# A minibinder against a bacterial DUF559 domain-containing protein

## The starting design and how it sits

The starting design is an 83-residue minibinder that meets its target, a bacterial DUF559 domain-containing protein, with a three-stranded sheet and a helix. All structures and binding effects described here are predicted by computation, not measured in a laboratory.

Target: MSLRGDSLYFPYNPALVARAKILRKNMTSTERKLWFEYLRQFPLKVYRQRPIDHYIVDFFCPKLKLVIEVDGETHFIDEAQEYDRVRSEILQGYGLKILRFTNDEVLQNFSAVCTSIEENLPF

Starting binder: DKKLKVEELPESAYDEVMEAIEELREEFGPDMKVTNIEVELQEMDNPYEEWYEIDIYFEYDGEEYYHNFSAYVPKEEAKRKRR

Computed backbone of the complex, before any changes:
């Protein structure tokens, strides 16, 4: 297992591939806004609905080790559990930084969302 | 959703697929084998572009892997490829 930061790939459960395809086809309106209006044109490659470990993350930039999530609830198996803490710990254990935004932040304060993401660029 | 063969992609999207495969070979090494490439043309409200979803399936060290990305192509380029 590589712990270094430039890897395109982290271990993931292959069973998540079919669900990731479904999520990519059925983006929420806020995910669609963030993707088409900002992340599609981001200077570094961003991937949608990427399986990592046992989770599917909304947006992933490998070069920045950055996970970006909107409203957290649409990309995991729906269980009424406290697994968000475990999920964050596991992803951070891979060296990933997680930015989370609510649907309201994306819809009502879009430029601030984009600025927060852009601040992670090294240039 | 319309499924396509990778050979039917416009030139820039085809180049993106080949670049992605090369990046995968660099990461995994020469024993990485692409086993399938799936391409779907997506519905898009933008009248100026076509949107393709590309799924690359590959194998390394007996394990199967998956790489997805999106390509967007101006419709003028897409028309030229259909000649």
């Amino acid at each position: 297992m590589s712990l270094r930061g430039d890897s395109l790939y982290f271990p993931y459960n292959p069973a998540l591939v079919a669900r990731a395809k479904i999520l990519r086809k059925n983006m929420t309106s806020t995910e669609r806004k963030l993707w088409f209006e900002y992340l599609r044109q981001f200077p570094l490659k961003v991937y949608r609905q990427r399986p990592i470990d046992h989770y599917i993350v909304d947006f992933f930039c490998p070069k920045l080790k950055l996970v970006i999530e909107v409203d957290g609830e649409t990309h995991f198996i729906d269980e009424a559990q406290e697994y968000d803490r475990v999920r964050s710990e596991i992803l951070q254990g891979y060296g990933l930084k997680i930015l989370r935004f609510t649907n309201d932040e994306v819809l009502q304060n879009f430029s601030a969302v984009c600025t927060s993401i852009e601040e992670n660029l090294p240039f | 959703d319309k499924k396509l063969k990778v050979e039917e992609l416009p030139e820039s999207a085809y180049d993106e697929v080949m670049e992605a495969i090369e990046e995968l070979r660099e990461e995994f090494g020469p024993d990485m084998k692409v086993t399938n490439i799936e391409v779907e043309l997506q519905e898009m409200d933008n009248p100026y572009e076509e949107w393709y979803e590309i799924d690359i399936y590959f194998e390394y060290d007996g394990e199967e892997y998956y790489h997805n990305f999106s390509a967007y192509v101006p419709k003028e380029e897409a028309k030229r490829k259909r000649r």

The binder's third strand runs through the middle of the interface. Its Y66 makes backbone hydrogen bonds to target Y9 and Y12, while H67, N68, F69, S70 and Y72 reach target Y9, R24, Y47, R48 and W35. The binder's first helix lies against the target's N-terminal loop, and acidic side chains on the first two strands pair with target K21, R24, K25, R40 and R48.

Each trial is compared with the incumbent, the best design so far, and every change is to the binder.

## The first helix and the charged face of the sheet

Trial 1 makes E27N in the first helix, where the glutamate hydrogen-bonds to target S7 and the backbone of L8, and rests against L8. The change is predicted to be neutral, and the incumbent stays. The shorter asparagine still touches L8 but makes neither hydrogen bond, which suggests that those bonds contribute little here.

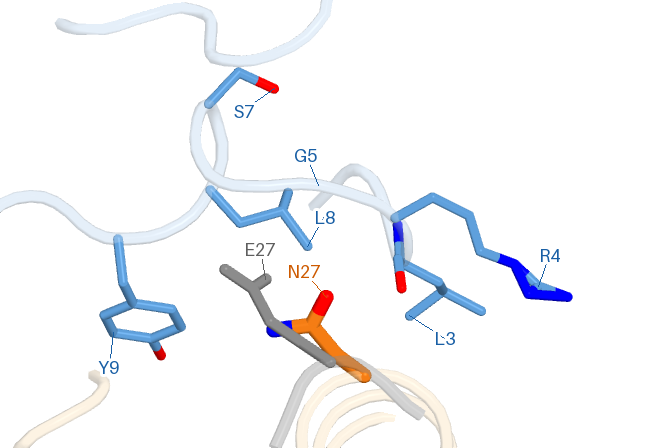
E27N beside target S7, L8 and Y9, with the old side chain in gray, the new one in orange and target residues in blue. Only one of the repeated predictions is pictured each time, with dashes for its possible hydrogen bonds; only those that persist from model to model count as bonds in the text.

Trial 2 combines L24F+E38R+E49H+Y72R. Binder L24 leans on target Y9, E38 and E49 form salt bridges with target K21 and R40, and Y72 hydrogen-bonds to W35 while lying against F36 and R40. The set is predicted to be strongly deleterious and is dropped. The variant cannot be placed reliably on the target, so its contacts are unknown. Removing acids and adding arginines opposite a basic surface plausibly causes repulsion, though no single change can be blamed.

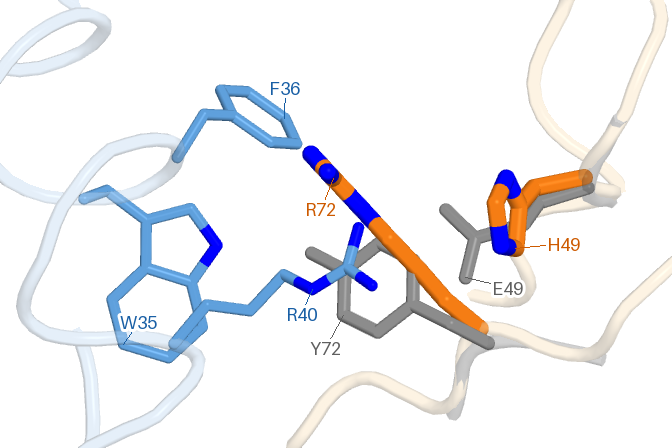
Y72R and E49H near target W35, F36 and R40, with the variant laid onto the earlier design's pose.

Trial 3 is E38Q+N68Y. Binder E38 pairs with target K21, and N68, on the third strand, sits against target R24 and hydrogen-bonds to it. Together the changes are predicted to be deleterious, so neither is kept. Q38 holds K21 through an uncharged hydrogen bond. Y68 reaches target R24, Y47, R50 and the backbone of R48 and Q49, but lacks the hydrogen bond to R24, and binder Y66 loses its backbone bond to Y12. The wider reach apparently does not repay these losses.

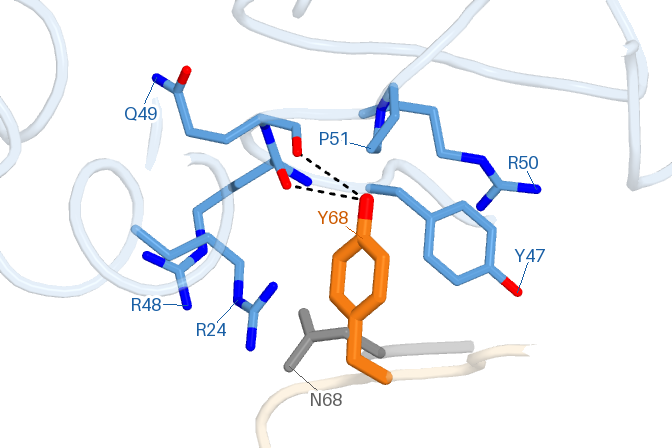
N68Y among target R24, Y47, R48, Q49 and R50.

## The loop between the first two strands

Trial 4 brings M44Y+N46S. Binder M44 lies against target F36, and N46 has no lasting contact with the target. The pair is predicted to be beneficial and gives a new incumbent. Y44 keeps the F36 contact and adds a hydrogen bond to target R40, while S46 stays free of the target. A ring with a polar tip suits a phenylalanine beside an arginine, so Y44 is the likelier cause, although it is not tested alone.

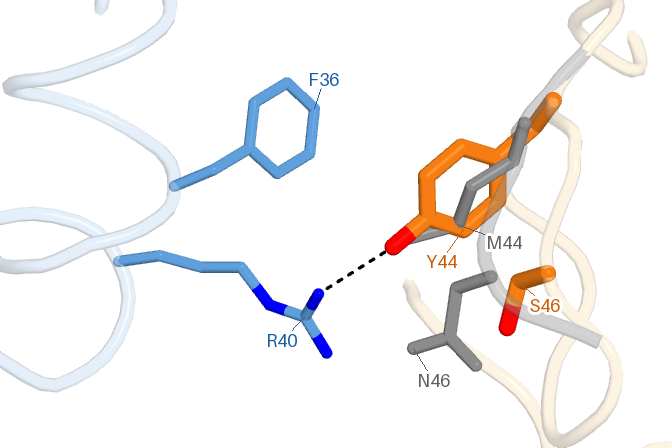
M44Y and N46S with target F36 and R40.

## The second and third strands

Trial 5 makes L24F+E53D+Y60V+N68M. In the incumbent, L24 touches target Y9, E53 pairs with R48, Y60 grazes L3, and N68 hydrogen-bonds to R24. The prediction is deleterious, and the set is discarded. F24 and D53 keep their partners, V60 has none, and M68 touches R24 without a hydrogen bond. Elsewhere, binder E27 gains a bond to target S7, but D55 loses its salt bridge to K21. The lost polar contacts may explain the decline.

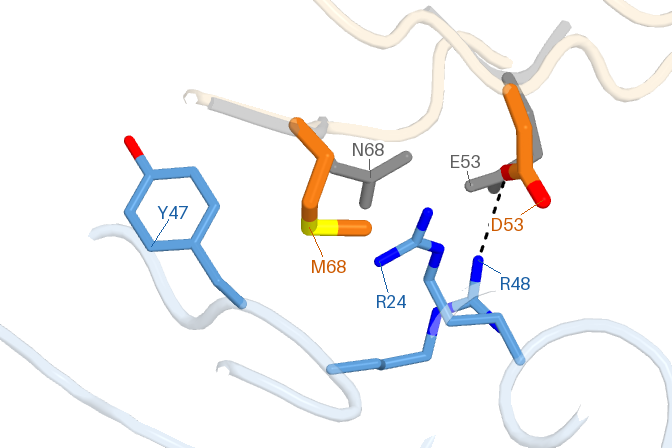
N68M and E53D near target R24, Y47 and R48.

Trial 6 tests Y65V, replacing a third-strand tyrosine that only brushes target Y12. This is predicted to be beneficial, and V65 enters the incumbent. The valine settles against target Y9, and binder E27 gains hydrogen bonds to S7 and the L8 backbone. Valine favors strands, and it may help here by giving Y9 a contact that the tyrosine, as it sat, did not supply.

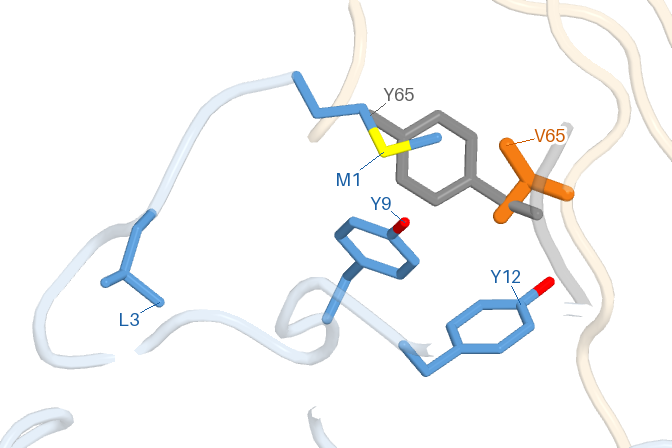
Y65V with target L3, Y9 and Y12.

Trial 7 makes N68F, replacing the asparagine that hydrogen-bonds to target R24. The effect is predicted to be strongly deleterious, and N68 stays. The ring touches target R24, Q49, R50 and P51 but cannot accept the hydrogen bond. Binder E53 and D55 gain salt bridges to R24, while Y44 loses its bond to R40. This isolated change suggests that a small polar partner for R24 matters more than added contact area.

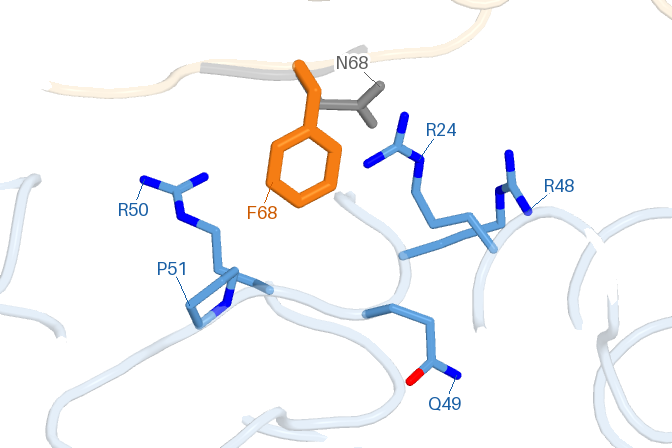
N68F against target R24, Q49, R50 and P51.

Trial 8 is Y60F, at a second-strand position that has no persistent target contact in the incumbent. It is predicted to be neutral and is not adopted. The phenylalanine finds no partner either, so the missing hydroxyl probably has little to affect.

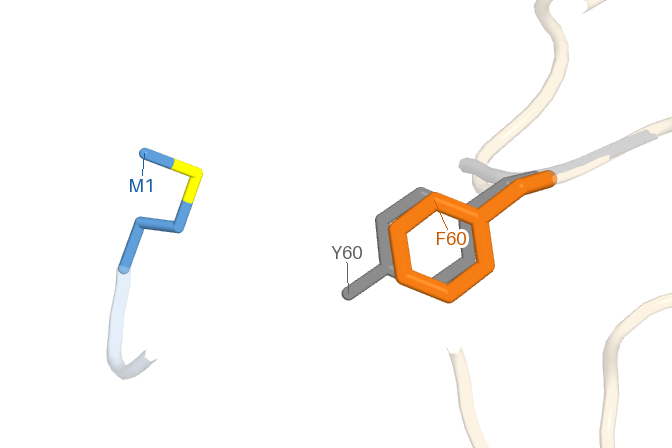
Y60F with target M1.

In trial 9, W51Q replaces a second-strand tryptophan that rests on target F36. The predicted effect is neutral, leaving the incumbent in place. Q51 only skims F36 and R48, and binder E27 loses hold of S7. The large ring seems dispensable, perhaps because binder Y44 and Y72 also cover F36.

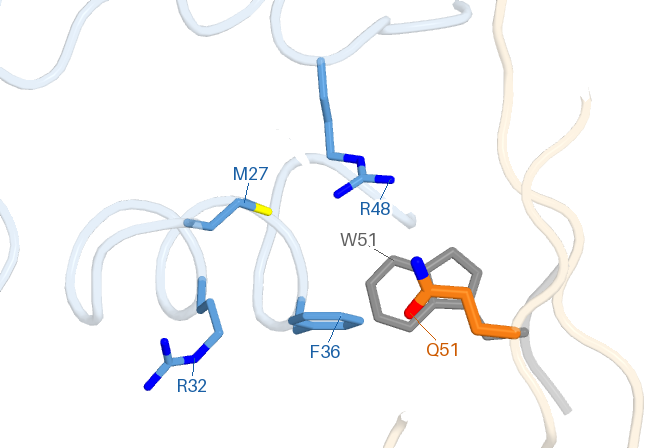
W51Q near target F36 and R48.

Trial 10 combines W51Q+Y60F+E64N+V65Y. Beforehand, W51 rests on target F36, Y60 has no regular partner, E64 grazes Y12, and V65 touches Y9. This combination is predicted to be beneficial, and all of it carries forward. N64 makes a backbone-to-backbone hydrogen bond with target Y12, Y65 lies along Y9, F10 and P11, F60 meets R4, and Q51 remains marginal. Binder F28 also gains R4 and Y57 gains Y12, while E27 shifts toward Y9 and Y66 gives up its backbone bond to Y12.

The target's N-terminal loop appears to sit differently, letting the restored tyrosine reach Y9 as the valine did. W51Q and Y60F were each neutral alone, which points to the changes at 64 and 65 or to cooperation within the set, without isolating a cause.

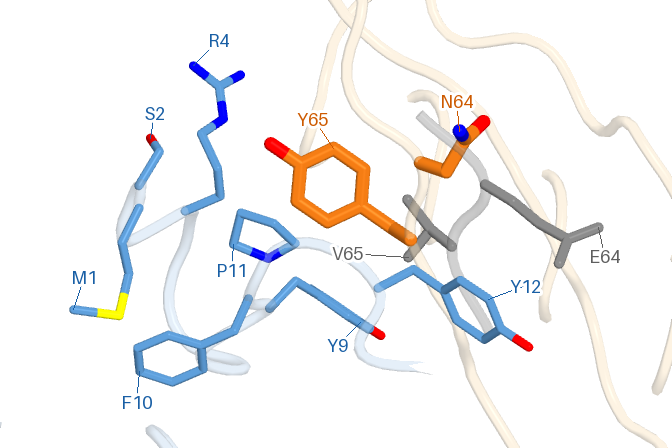
V65Y and E64N along target Y9, F10, P11 and Y12.

Trial 11 makes Y66M. This third-strand tyrosine nestles against target Y12, V17 and K21 and hydrogen-bonds to R24. Its replacement is predicted to be deleterious and is rejected. M66 touches Y12 and P51 but leaves V17, K21 and R24, and binder Y57 loses Y12 and K21. New contacts from binder D1 and Q42 to K25, and from D55 to R24, do not compensate. The site probably needs both the broad ring and its hydroxyl.

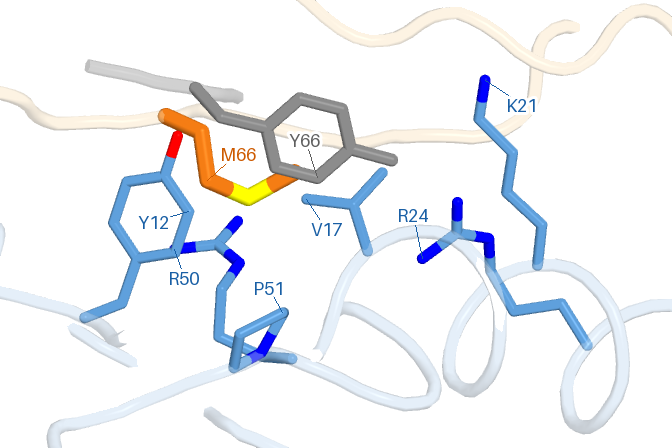
Y66M among target Y12, V17, K21, R24 and P51.

## The second helix and the center of the sheet

Trial 12 tries A78L in the second helix, where the alanine makes no sustained contact with the target. Predicted to be neutral, it is not retained. The leucine also stays clear, which probably explains the result. A salt bridge appears between binder E23 and target K45, with no evident benefit.

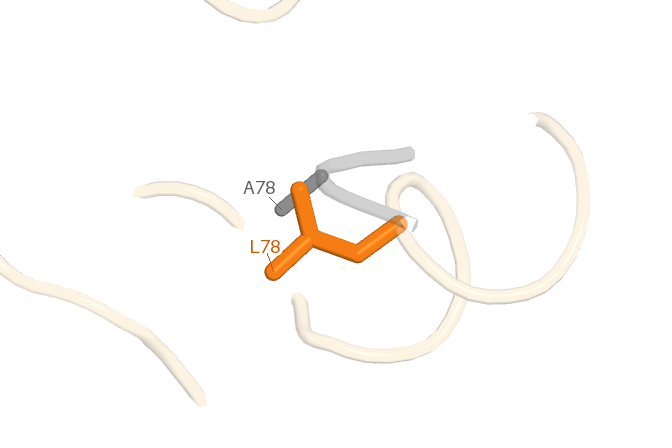
A78L, with no target residue close enough to be drawn.

Trial 13 pairs H67F+N68H on the third strand. Binder H67 hydrogen-bonds to target Y9 and lies against Y9 and Y47, while N68 bonds to R24. The outcome is predicted to be strongly deleterious, and the incumbent stands. No dependable binding arrangement emerges. Disturbing adjacent polar anchors could unseat the strand, but the share due to each change is unknown.

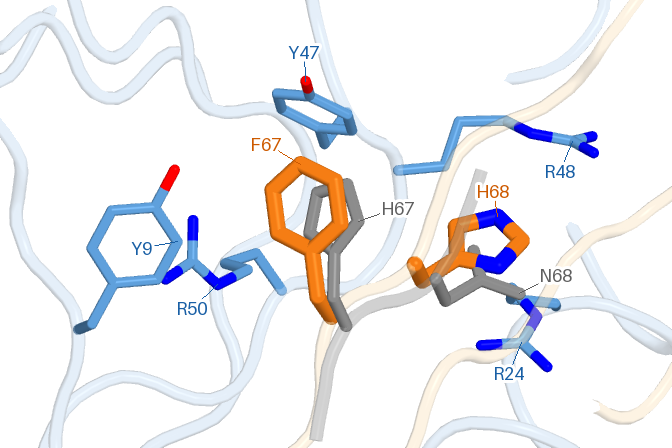
H67F and N68H with target Y9, R24 and Y47.

Trial 14 puts N68W in place of the same asparagine partner of target R24. It is predicted to be strongly deleterious and is set aside. The tryptophan lies against R24 and R48 with no hydrogen bond to R24, and a new salt bridge from binder D55 to R24 does not rescue it. As with phenylalanine, bulk seems a poor substitute for the amide.

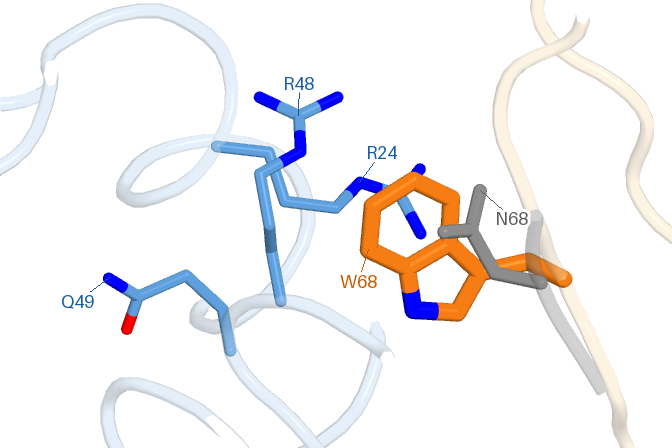
N68W beside target R24, R48 and Q49.

## The sheet and the basic residues opposite

Trial 15 makes D1N+E38Y+F58H+N68Y. Binder D1 and E38 form salt bridges with target K25 and K21, F58 leans on Y9, and N68 bonds to R24. The set is predicted to be strongly deleterious and is not kept. N1 scarcely reaches K25, Y38 and H58 have no stable contacts, and Y68 again bonds to the backbone of R48 and Q49 rather than to R24. The binder shifts, with F28 and F60 leaving target R4 and Y57 leaving Y12. Losses in several regions probably add up.

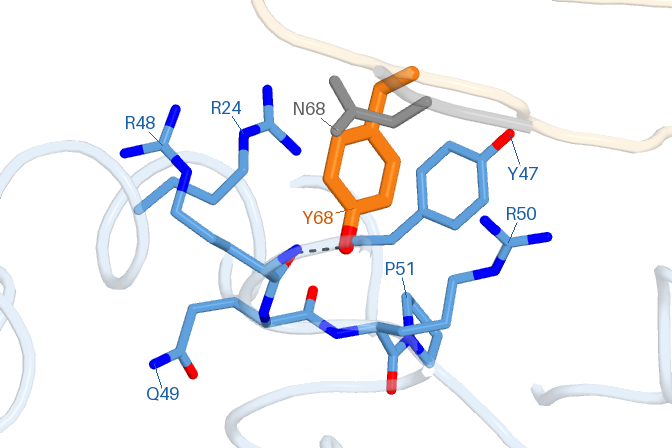
N68Y with target R24, R48, Q49 and R50.

Trial 16 is E49D, shortening the second-strand acid that pairs with target R40. The change is predicted to be neutral, so E49 remains. Aspartate preserves the salt bridge, and binder Q42 picks up a contact with K25. The long, flexible arginine can apparently accommodate either acid.

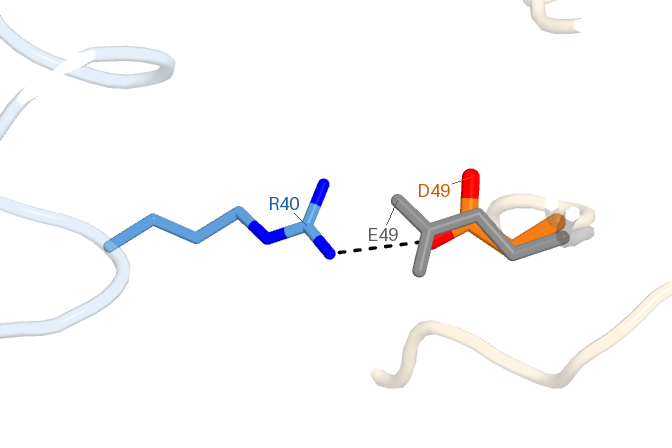
E49D with target R40.

## What the target wants from a binder

The best design is the one from trial 10, predicted to be far better than the start and modelled with a confident interface. It carries M44Y+N46S+W51Q+Y60F+E64N, with position 65 back at tyrosine.

Final binder: DKKLKVEELPESAYDEVMEAIEELREEFGPDMKVTNIEVELQEYDSPYEEQYEIDIYFEFDGENYYHNFSAYVPKEEAKRKRR

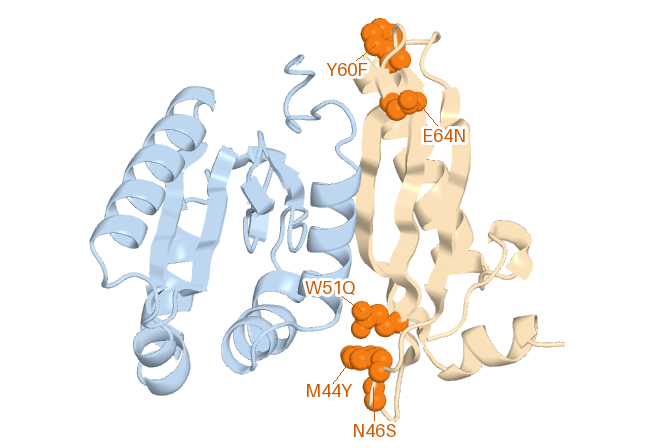
The whole final complex, with the target in pale blue, the binder in pale orange and the side chains that differ from the start as orange spheres.

The predictions favor a third strand that combines close fit with hydrogen bonding. Binder N68 is the clearest requirement, a small amide facing target R24: every variant replacing it fares worse, even those that touch more of the target. Y66 supplies a ring for target Y12, V17 and K21 and a hydrogen bond to R24. H67 and Y72 also pair ring contacts with hydrogen bonds, though neither is tested alone.

Around this core, the predictions favor nonpolar cover for the target's N-terminal loop, with binder L24, F28, F58 and Y65 at Y9, F60 at R4, and the backbone of N64 bonded to Y12. At the other end, tyrosine at binder position 44 suits target F36 and R40. Acids at binder positions 1, 38, 40, 49 and 53 complement the target's lysines and arginines, while positions 27, 51 and 78 tolerate the substitutions tried.

The predictions argue against bulky or nonpolar residues at 68, against losing the tyrosine at 66 and, less directly, against removing acids or adding positive charge opposite this basic surface.